The target is a DUF771 domain-containing protein from Lactobacillaceae.

Target sequence: MKQTIKFTTEVVIPPDKILIDSSEYEELLSDQLAGRWWNLKEVKQRTGHDANWLKDNILLVPKFRKQLDAENGGPVFYPGISGRDYQFEPVQFGKFLEVWFPVIFKELKSK

Starting nanobody, numbered sequentially: EVQLVESGGGLVQAGGSLRLSCVASGITIKNAGMAWYRQPPGNERDWVATIYLETTEEADSVKGRFTVSRDNAKNTLYLQMNSLEPEDTATYYCWDTSRKIWGQGTLVTVSS

The predicted pose of the binder on its target:
Amino acid sequence: MKQTIKFTTEVVIPPDKILIDSSEYEELLSDQLAGRWWNLKEVKQRTGHDANWLKDNILLVPKFRKQLDAENGGPVFYPGISGRDYQFEPVQFGKFLEVWFPVIFKELKSK
Amino acid sequence: EVQLVESGGGLVQAGGSLRLSCVASGITIKNAGMAWYRQPPGNERDWVATIYLETTEEADSVKGRFTVSRDNAKNTLYLQMNSLEPEDTATYYCWDTSRKIWGQGTLVTVSS
Repeated sequence: MKQTIKFTTEVVIPPDKILIDSSEYEELLSDQLAGRWWNLKEVKQRTGHDANWLKDNILLVPKFRKQLDAENGGPVFYPGISGRDYQFEPVQFGKFLEVWFPVIFKELKSK
Repeated sequence: EVQLVESGGGLVQAGGSLRLSCVASGITIKNAGMAWYRQPPGNERDWVATIYLETTEEADSVKGRFTVSRDNAKNTLYLQMNSLEPEDTATYYCWDTSRKIWGQGTLVTVSS
């Protein structure tokens, strides 16, 4: 059952509006965002780390690449020699960062 | 009710082995980032290991000796600890990264 609350607040729901489950709301947003992958610039804006940092600490680390590479079902398109840029599926890549960023940034980084 | 409950701690001689368990209830850990931390007496909690999907990472101080794993059918996180040293003495905690939930901890004491 239920619901996580950061604040307790009252919201009056007008008669022409409905409450829906958060999973249904996420599906509606995902349908609007289908096919929208981020490039490195967008990832830099959201994470604060440039392409070289991302490559050195995440993208080109073999164990992470195994999970991240779209050829293995992961959320990152690795361009290879085609001249295309990296592409990132934002939902799954975001969850990867949520799990691994604390480890990479605070625990594994020796620099 | 959401809970993480650790077990398997105890007193062991140096060089010995233990397997810690963390049973989750009220949540499913299959697709969660799960971790072990430890708090040596009088010190801060230190990261030990993390597992997410099929990827694992262990801290350098325990790499090769400790292995994190998960049994999805039992909704249980494990930490296999081999070649234990007195410096491994600590309270070990289970952590759910996404939900930010700690377990109660299980004490491991390694005697020389």

Every structure and outcome described here was computed, and none was measured.

The first variant made the swap Gly33Phe in CDR1 of the binder, where glycine only grazed the target's Val99. It was predicted to be a far weaker binder than the baseline, the best design so far, which at this point was the starting nanobody. No reliable binding mode emerged, suggesting that there was no room for a ring.

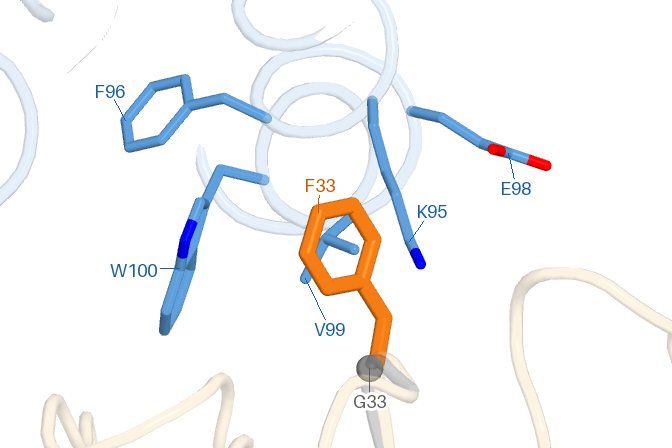
Gly33Phe overlaid on the earlier pose near Val99, with the old side chain gray, the new one orange and target residues blue. Throughout, dashed lines are the polar contacts of just the one model drawn; only those that persist from model to model count as bonds in the text.

Tyr52Arg/Ser98Gly changed two loops. The CDR2 tyrosine lay against the target's Lys95, Val99 and Trp100, while the CDR3 serine brushed Lys95 and Glu98. The variant likely ranked below the baseline as a binder. Its placement was uncertain; arginine may have suited the largely nonpolar patch poorly, or glycine may have loosened CDR3.

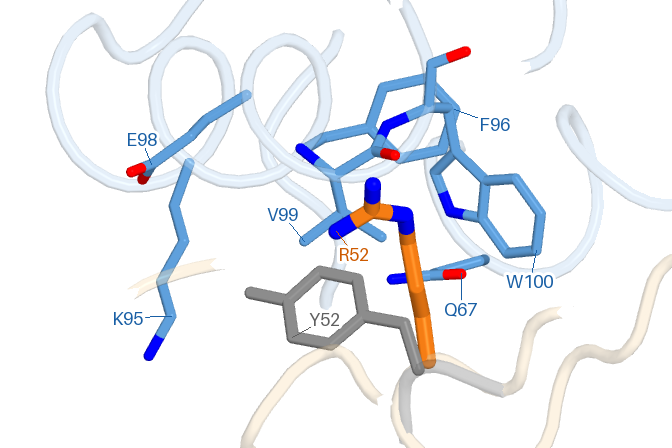
Tyr52Arg overlaid on the earlier pose, near target Lys95, Val99 and Trp100.

Glu57Ala shortened a CDR2 residue that formed a salt bridge with the target's Lys63 and rested against Trp100. The prediction was a gain in affinity, and this variant became the baseline. Alanine kept the Trp100 contact, although the salt bridge disappeared, as did a backbone hydrogen bond from binder Asn31 to target Lys95. Perhaps the ion pair had not repaid the cost of crowding and dehydrating a carboxylate beside the indole.

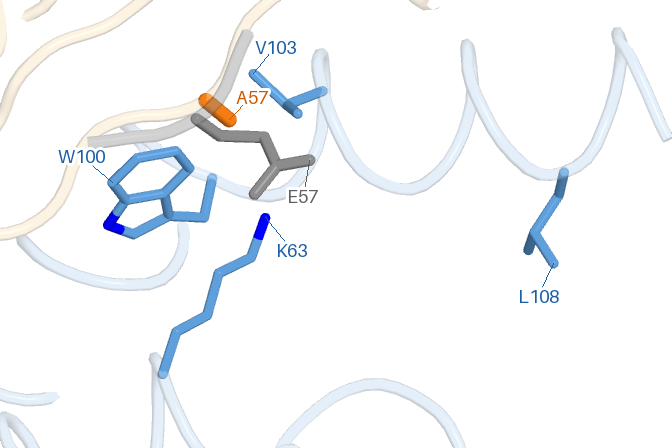
Glu57Ala with target Lys63, Trp100 and Val103.

Tyr52Pro replaced the ring that now touched the target's Lys95, Phe96, Val99 and Trp100. Binding was predicted to be much looser than the baseline's. The model found no convincing complex, plausibly because proline both removed contact surface and constrained the CDR2 backbone.

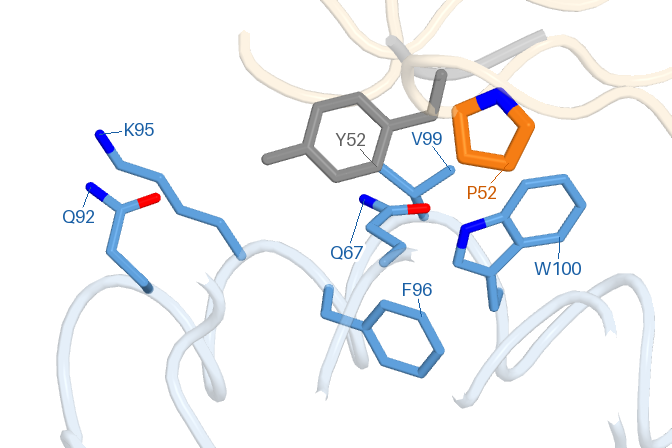
Tyr52Pro overlaid on the earlier pose, near target Phe96, Val99 and Trp100.

Tyr52Asn put a small amide in place of the same ring. For predicted binding, the swap was detrimental. Asparagine still met the target's Val99 and Trp100 but no longer reached Lys95 or Phe96, so it seemed to give up packing without gaining a hydrogen bond in return.

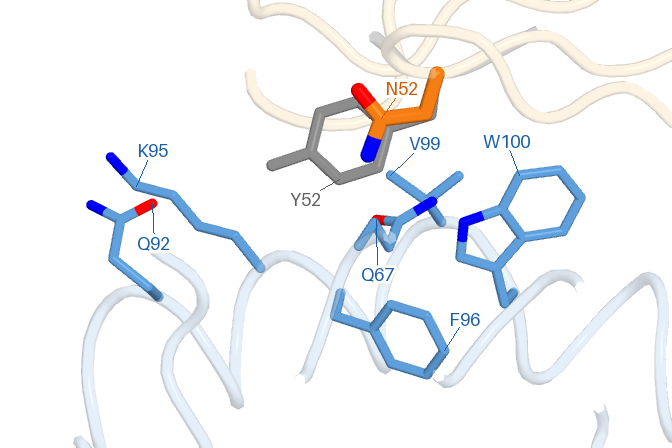
Tyr52Asn with target Lys95, Phe96, Val99 and Trp100.

Gly33Phe/Ser98Phe placed rings at two binder positions that had only skimmed the target, at Val99 and Glu98 respectively. Carrying both, the nanobody was expected to bind far more weakly than the baseline. It had no dependable pose. Gly33Phe had done much the same alone, so little could be learned about Ser98Phe.

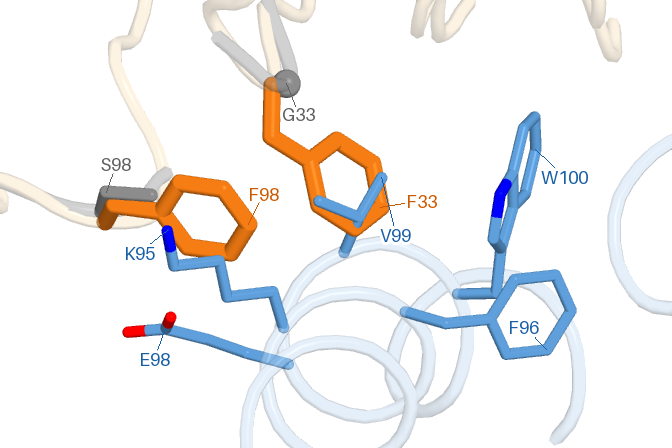
Gly33Phe/Ser98Phe overlaid on the earlier pose, near target Glu98 and Val99.

Tyr52Glu/Thr97Arg replaced the tyrosine and a CDR3 threonine that sat against the target's Glu98 and Val99. The result was a far weaker predicted binder than the baseline. No clear docking arrangement remained. Both swaps brought charge toward Val99, where shedding water would be costly, but their effects could not be separated.

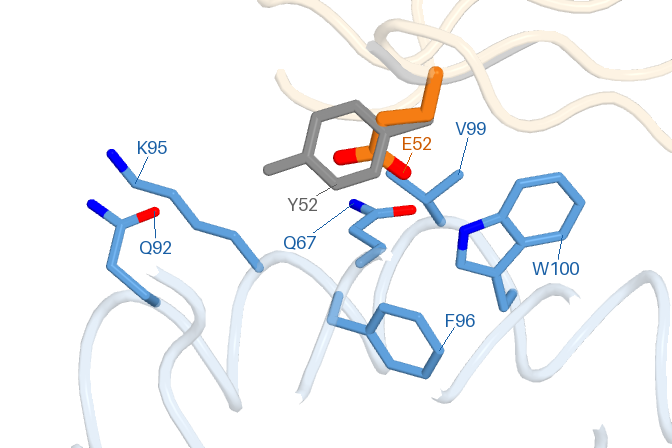
Tyr52Glu overlaid on the earlier pose, near target Phe96, Val99 and Trp100.

Ala57Arg lengthened the binder side chain resting on the target's Trp100. This variant likely ranked well below the baseline. It could not be placed with confidence, perhaps because arginine was too large for the site and brought a positive charge near the target's Lys63.

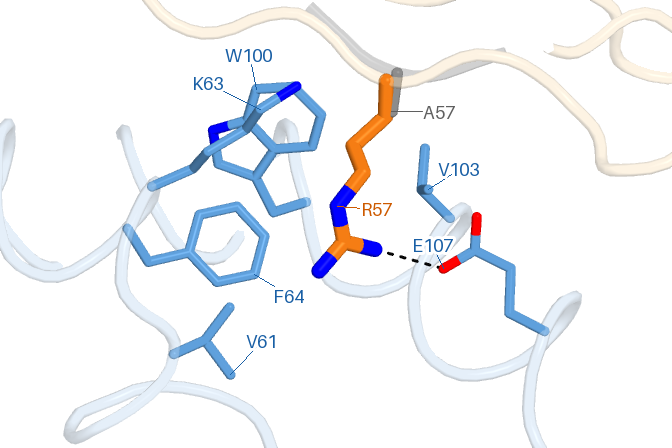
Ala57Arg with target Lys63, Trp100 and Glu107.

Thr97Met/Lys100Val altered two CDR3 residues: the threonine touching target Glu98 and Val99, and a lysine salt-bridged to Glu98. The prediction was a large loss in affinity. The complex became ill-defined, and either the missing positive charge or the longer side chain at position 97 could have been responsible.

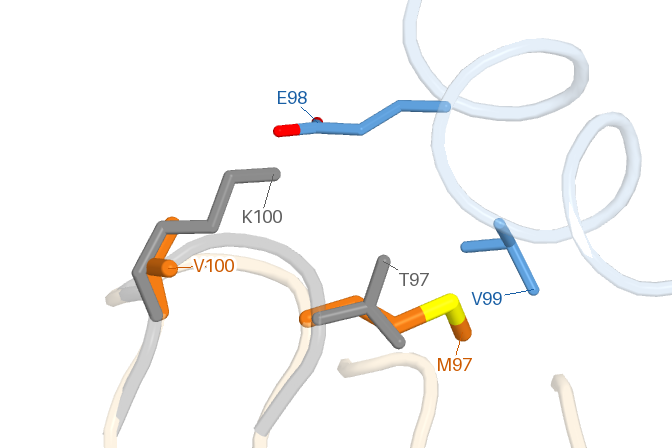
Thr97Met/Lys100Val overlaid on the earlier pose, with target Glu98 and Val99.

Tyr52Ile/Thr55Asp exchanged the tyrosine along with a CDR2 threonine that hydrogen-bonded to the target's Gln67 and nestled against Lys63, Phe64 and Trp100. Modelled binding was far looser than the baseline's. No trustworthy pose was found. Aspartate may have been unwelcome beside two aromatic rings, though the isoleucine could also have been at fault.

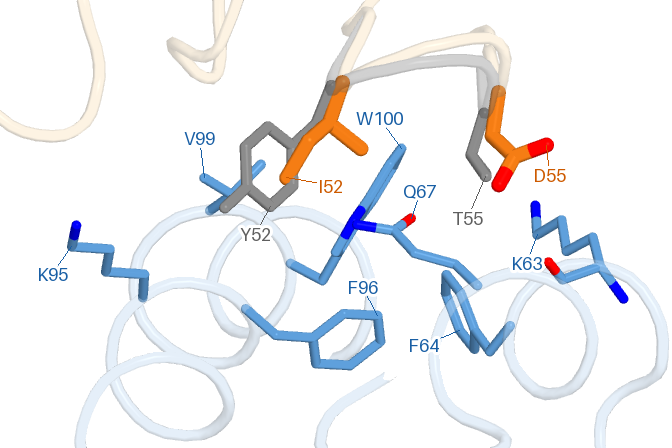
Tyr52Ile/Thr55Asp overlaid on the earlier pose, near target Phe64, Gln67 and Trp100.

Tyr52Ile/Thr56Ile paired the same tyrosine swap with one at a CDR2 threonine in only glancing contact with the target's Lys63 and Trp100. The pair was strongly detrimental to predicted binding. The pose was again unresolved. Suspicion fell on the shared isoleucine at position 52, whose branched shape may have fitted badly, but it was never tested alone.

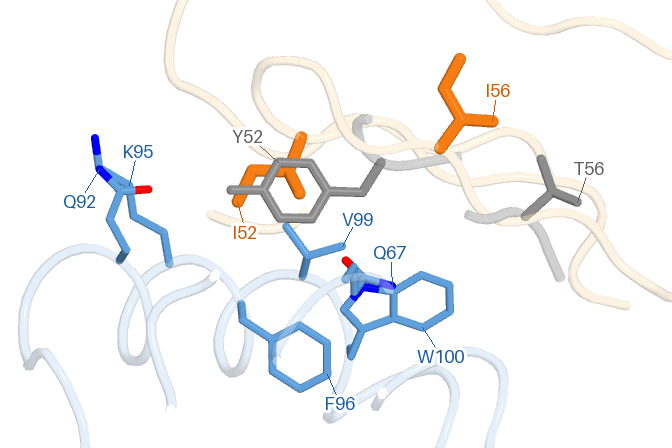
Tyr52Ile/Thr56Ile, shown with target Lys95, Phe96, Val99 and Trp100.

Thr50Gly/Leu53Val trimmed two CDR2 side chains, the threonine lying against target Trp100 and Val103 and the leucine against Gln67. With these swaps, the nanobody was expected to be a much weaker binder than the baseline. It lacked a credible binding mode, possibly because the smaller residues left gaps at the interface.

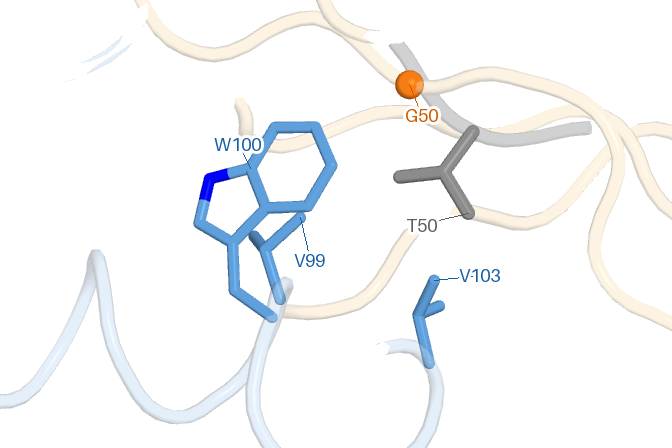
Thr50Gly with target Val99, Trp100 and Val103.

Leu53His/Ser98Ile changed that leucine beside the target's Gln67, together with the serine that brushed Glu98. The variant was a stronger predicted binder and became the baseline. Histidine kept the Gln67 contact and isoleucine settled against target Lys95 and Val99, while binder Thr97 lost touch with Glu98. The added nonpolar packing offered a likely explanation, although neither swap was isolated.

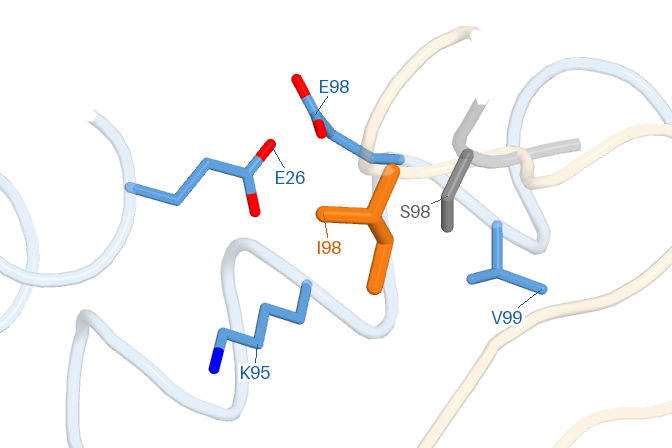
Ser98Ile with target Lys95, Glu98 and Val99.

Lys30Ile/Thr97Val replaced a CDR1 lysine with no lasting target contact and the threonine adjoining the target's Val99. This variant likely ranked above the baseline, and both swaps were carried forward. Ile30 made no lasting contact either, and Val97 still touched Val99, so the contacts did not explain the gain. Trading a hydroxyl for a methyl may have suited that nonpolar neighbor, but a contribution from Ile30 could not be excluded.

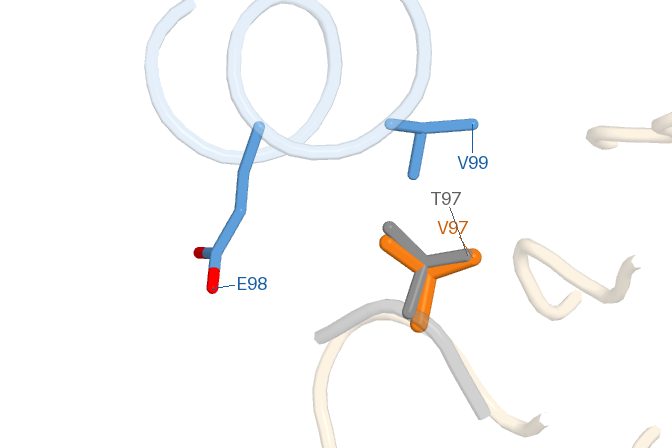
Thr97Val with target Glu98 and Val99.

Ala57Arg was then tried on the updated baseline, where alanine still rested on the target's Trp100. The prediction was a large drop in affinity. Once more no reliable complex formed, suggesting that the poor fit was local and not relieved by changes elsewhere.

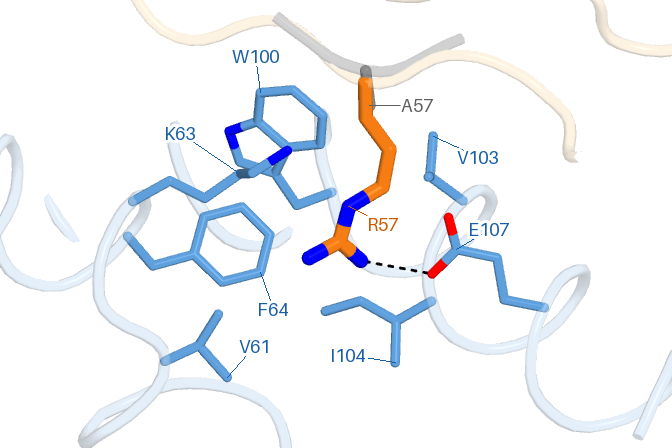
Ala57Arg with target Lys63, Phe64, Trp100 and Val103.

Ala57Leu offered an uncharged, larger replacement for the same alanine beside target Trp100. Binding was predicted to be looser than the baseline's. Leucine touched Trp100 and also Glu107, while a salt bridge between the binder's framework Asp46 and target Lys106 was lost. Since glutamate, arginine and leucine all trailed alanine, size appeared to matter here regardless of charge.

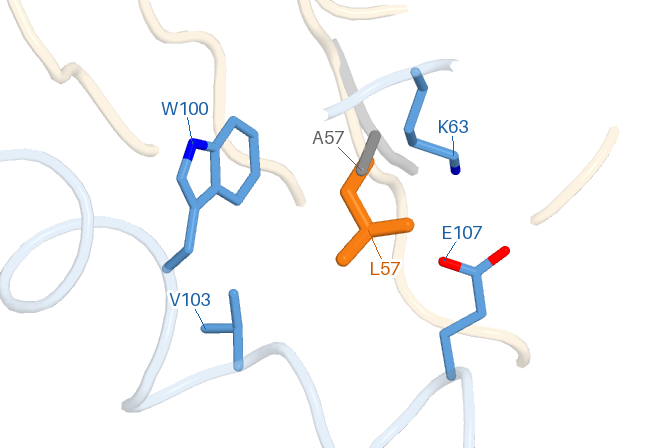
Ala57Leu with target Trp100, Val103 and Glu107.

Gly33Ala added a single methyl where the binder's glycine grazed target Val99. The swap was detrimental to modelled binding. Alanine made fuller contact with Val99, and the Asp46 salt bridge to target Lys106 disappeared. Taken with the phenylalanine result, this suggested that even a methyl crowded the close approach of CDR1.

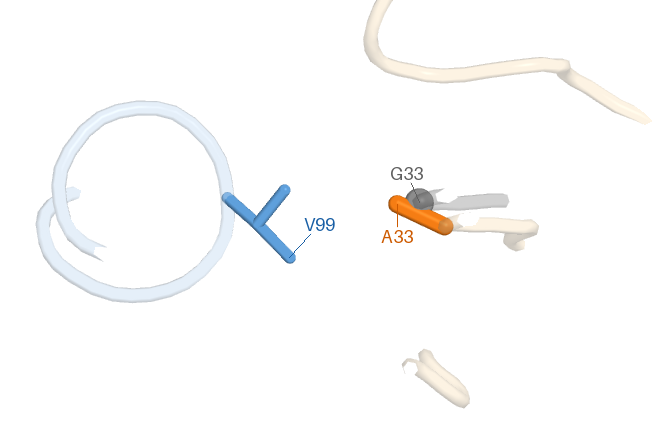
Gly33Ala with target Val99.

Tyr52Gln replaced the tyrosine spanning the target's Lys95, Phe96, Val99 and Trp100. Carrying it, the nanobody was predicted to bind more strongly, and it became the baseline. Glutamine gave up Lys95 and Phe96 but stayed against Val99 and Trp100, and it hydrogen-bonded to both Gln67 and Trp100. Binder Thr56 also gained a backbone hydrogen bond to target Lys63. One methylene longer than asparagine, glutamine apparently reached partners that the shorter amide could not, though the two were tested on different baselines. The Asp46 salt bridge vanished here too, making its loss an unlikely sole cause of the two preceding declines.

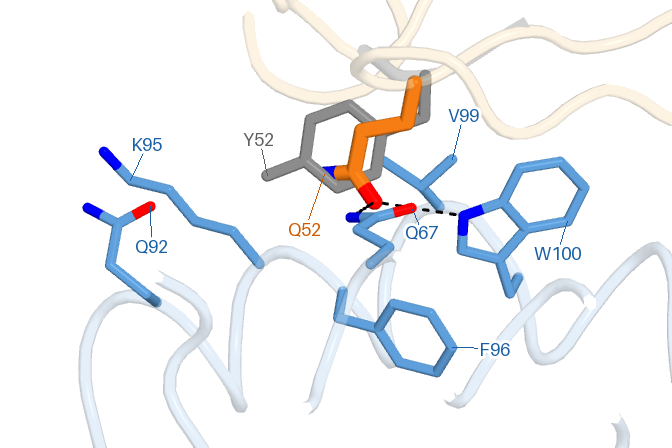
Tyr52Gln with target Gln67, Val99 and Trp100.

The best design overall therefore carried Lys30Ile/Tyr52Gln/Leu53His/Glu57Ala/Thr97Val/Ser98Ile. It had a confidently modelled interface and ranked far above the starting nanobody in predicted binding.

Final sequence: EVQLVESGGGLVQAGGSLRLSCVASGITIINAGMAWYRQPPGNERDWVATIQHETTAEADSVKGRFTVSRDNAKNTLYLQMNSLEPEDTATYYCWDVIRKIWGQGTLVTVSS

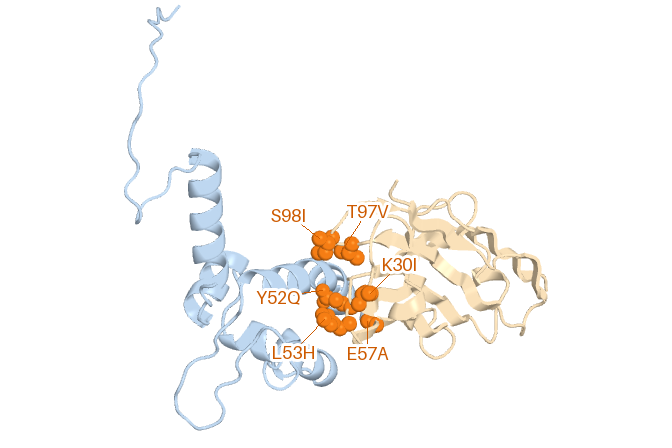
The whole final complex, with the target pale blue, the binder pale orange and side chains that differ from the start as orange spheres.

The predictions favored a close fit around the target's helical Val99 and Trp100, with polar groups placed where they had partners. In the binder's CDR2, they preferred glutamine at 52, bonding to target Gln67 and Trp100, and a small alanine at 57. Thr50 and Thr55 flanked the same tryptophan, His53 met Gln67, and framework Trp47 covered target Val103 and Lys106. In CDR3, the favored design set branched nonpolar residues at 97 and 98 against target Val99 and kept Lys100 paired with target Glu98, although these positions were only varied in combinations.

The predictions argued against adding a side chain to binder Gly33, against bulk at 57, and against proline or asparagine at 52. Charged residues or isoleucine at 52 also fared poorly, but always alongside another swap. Extra contacts alone were not enough: the predictions favored side chains sized to the available space, even at the cost of a salt bridge.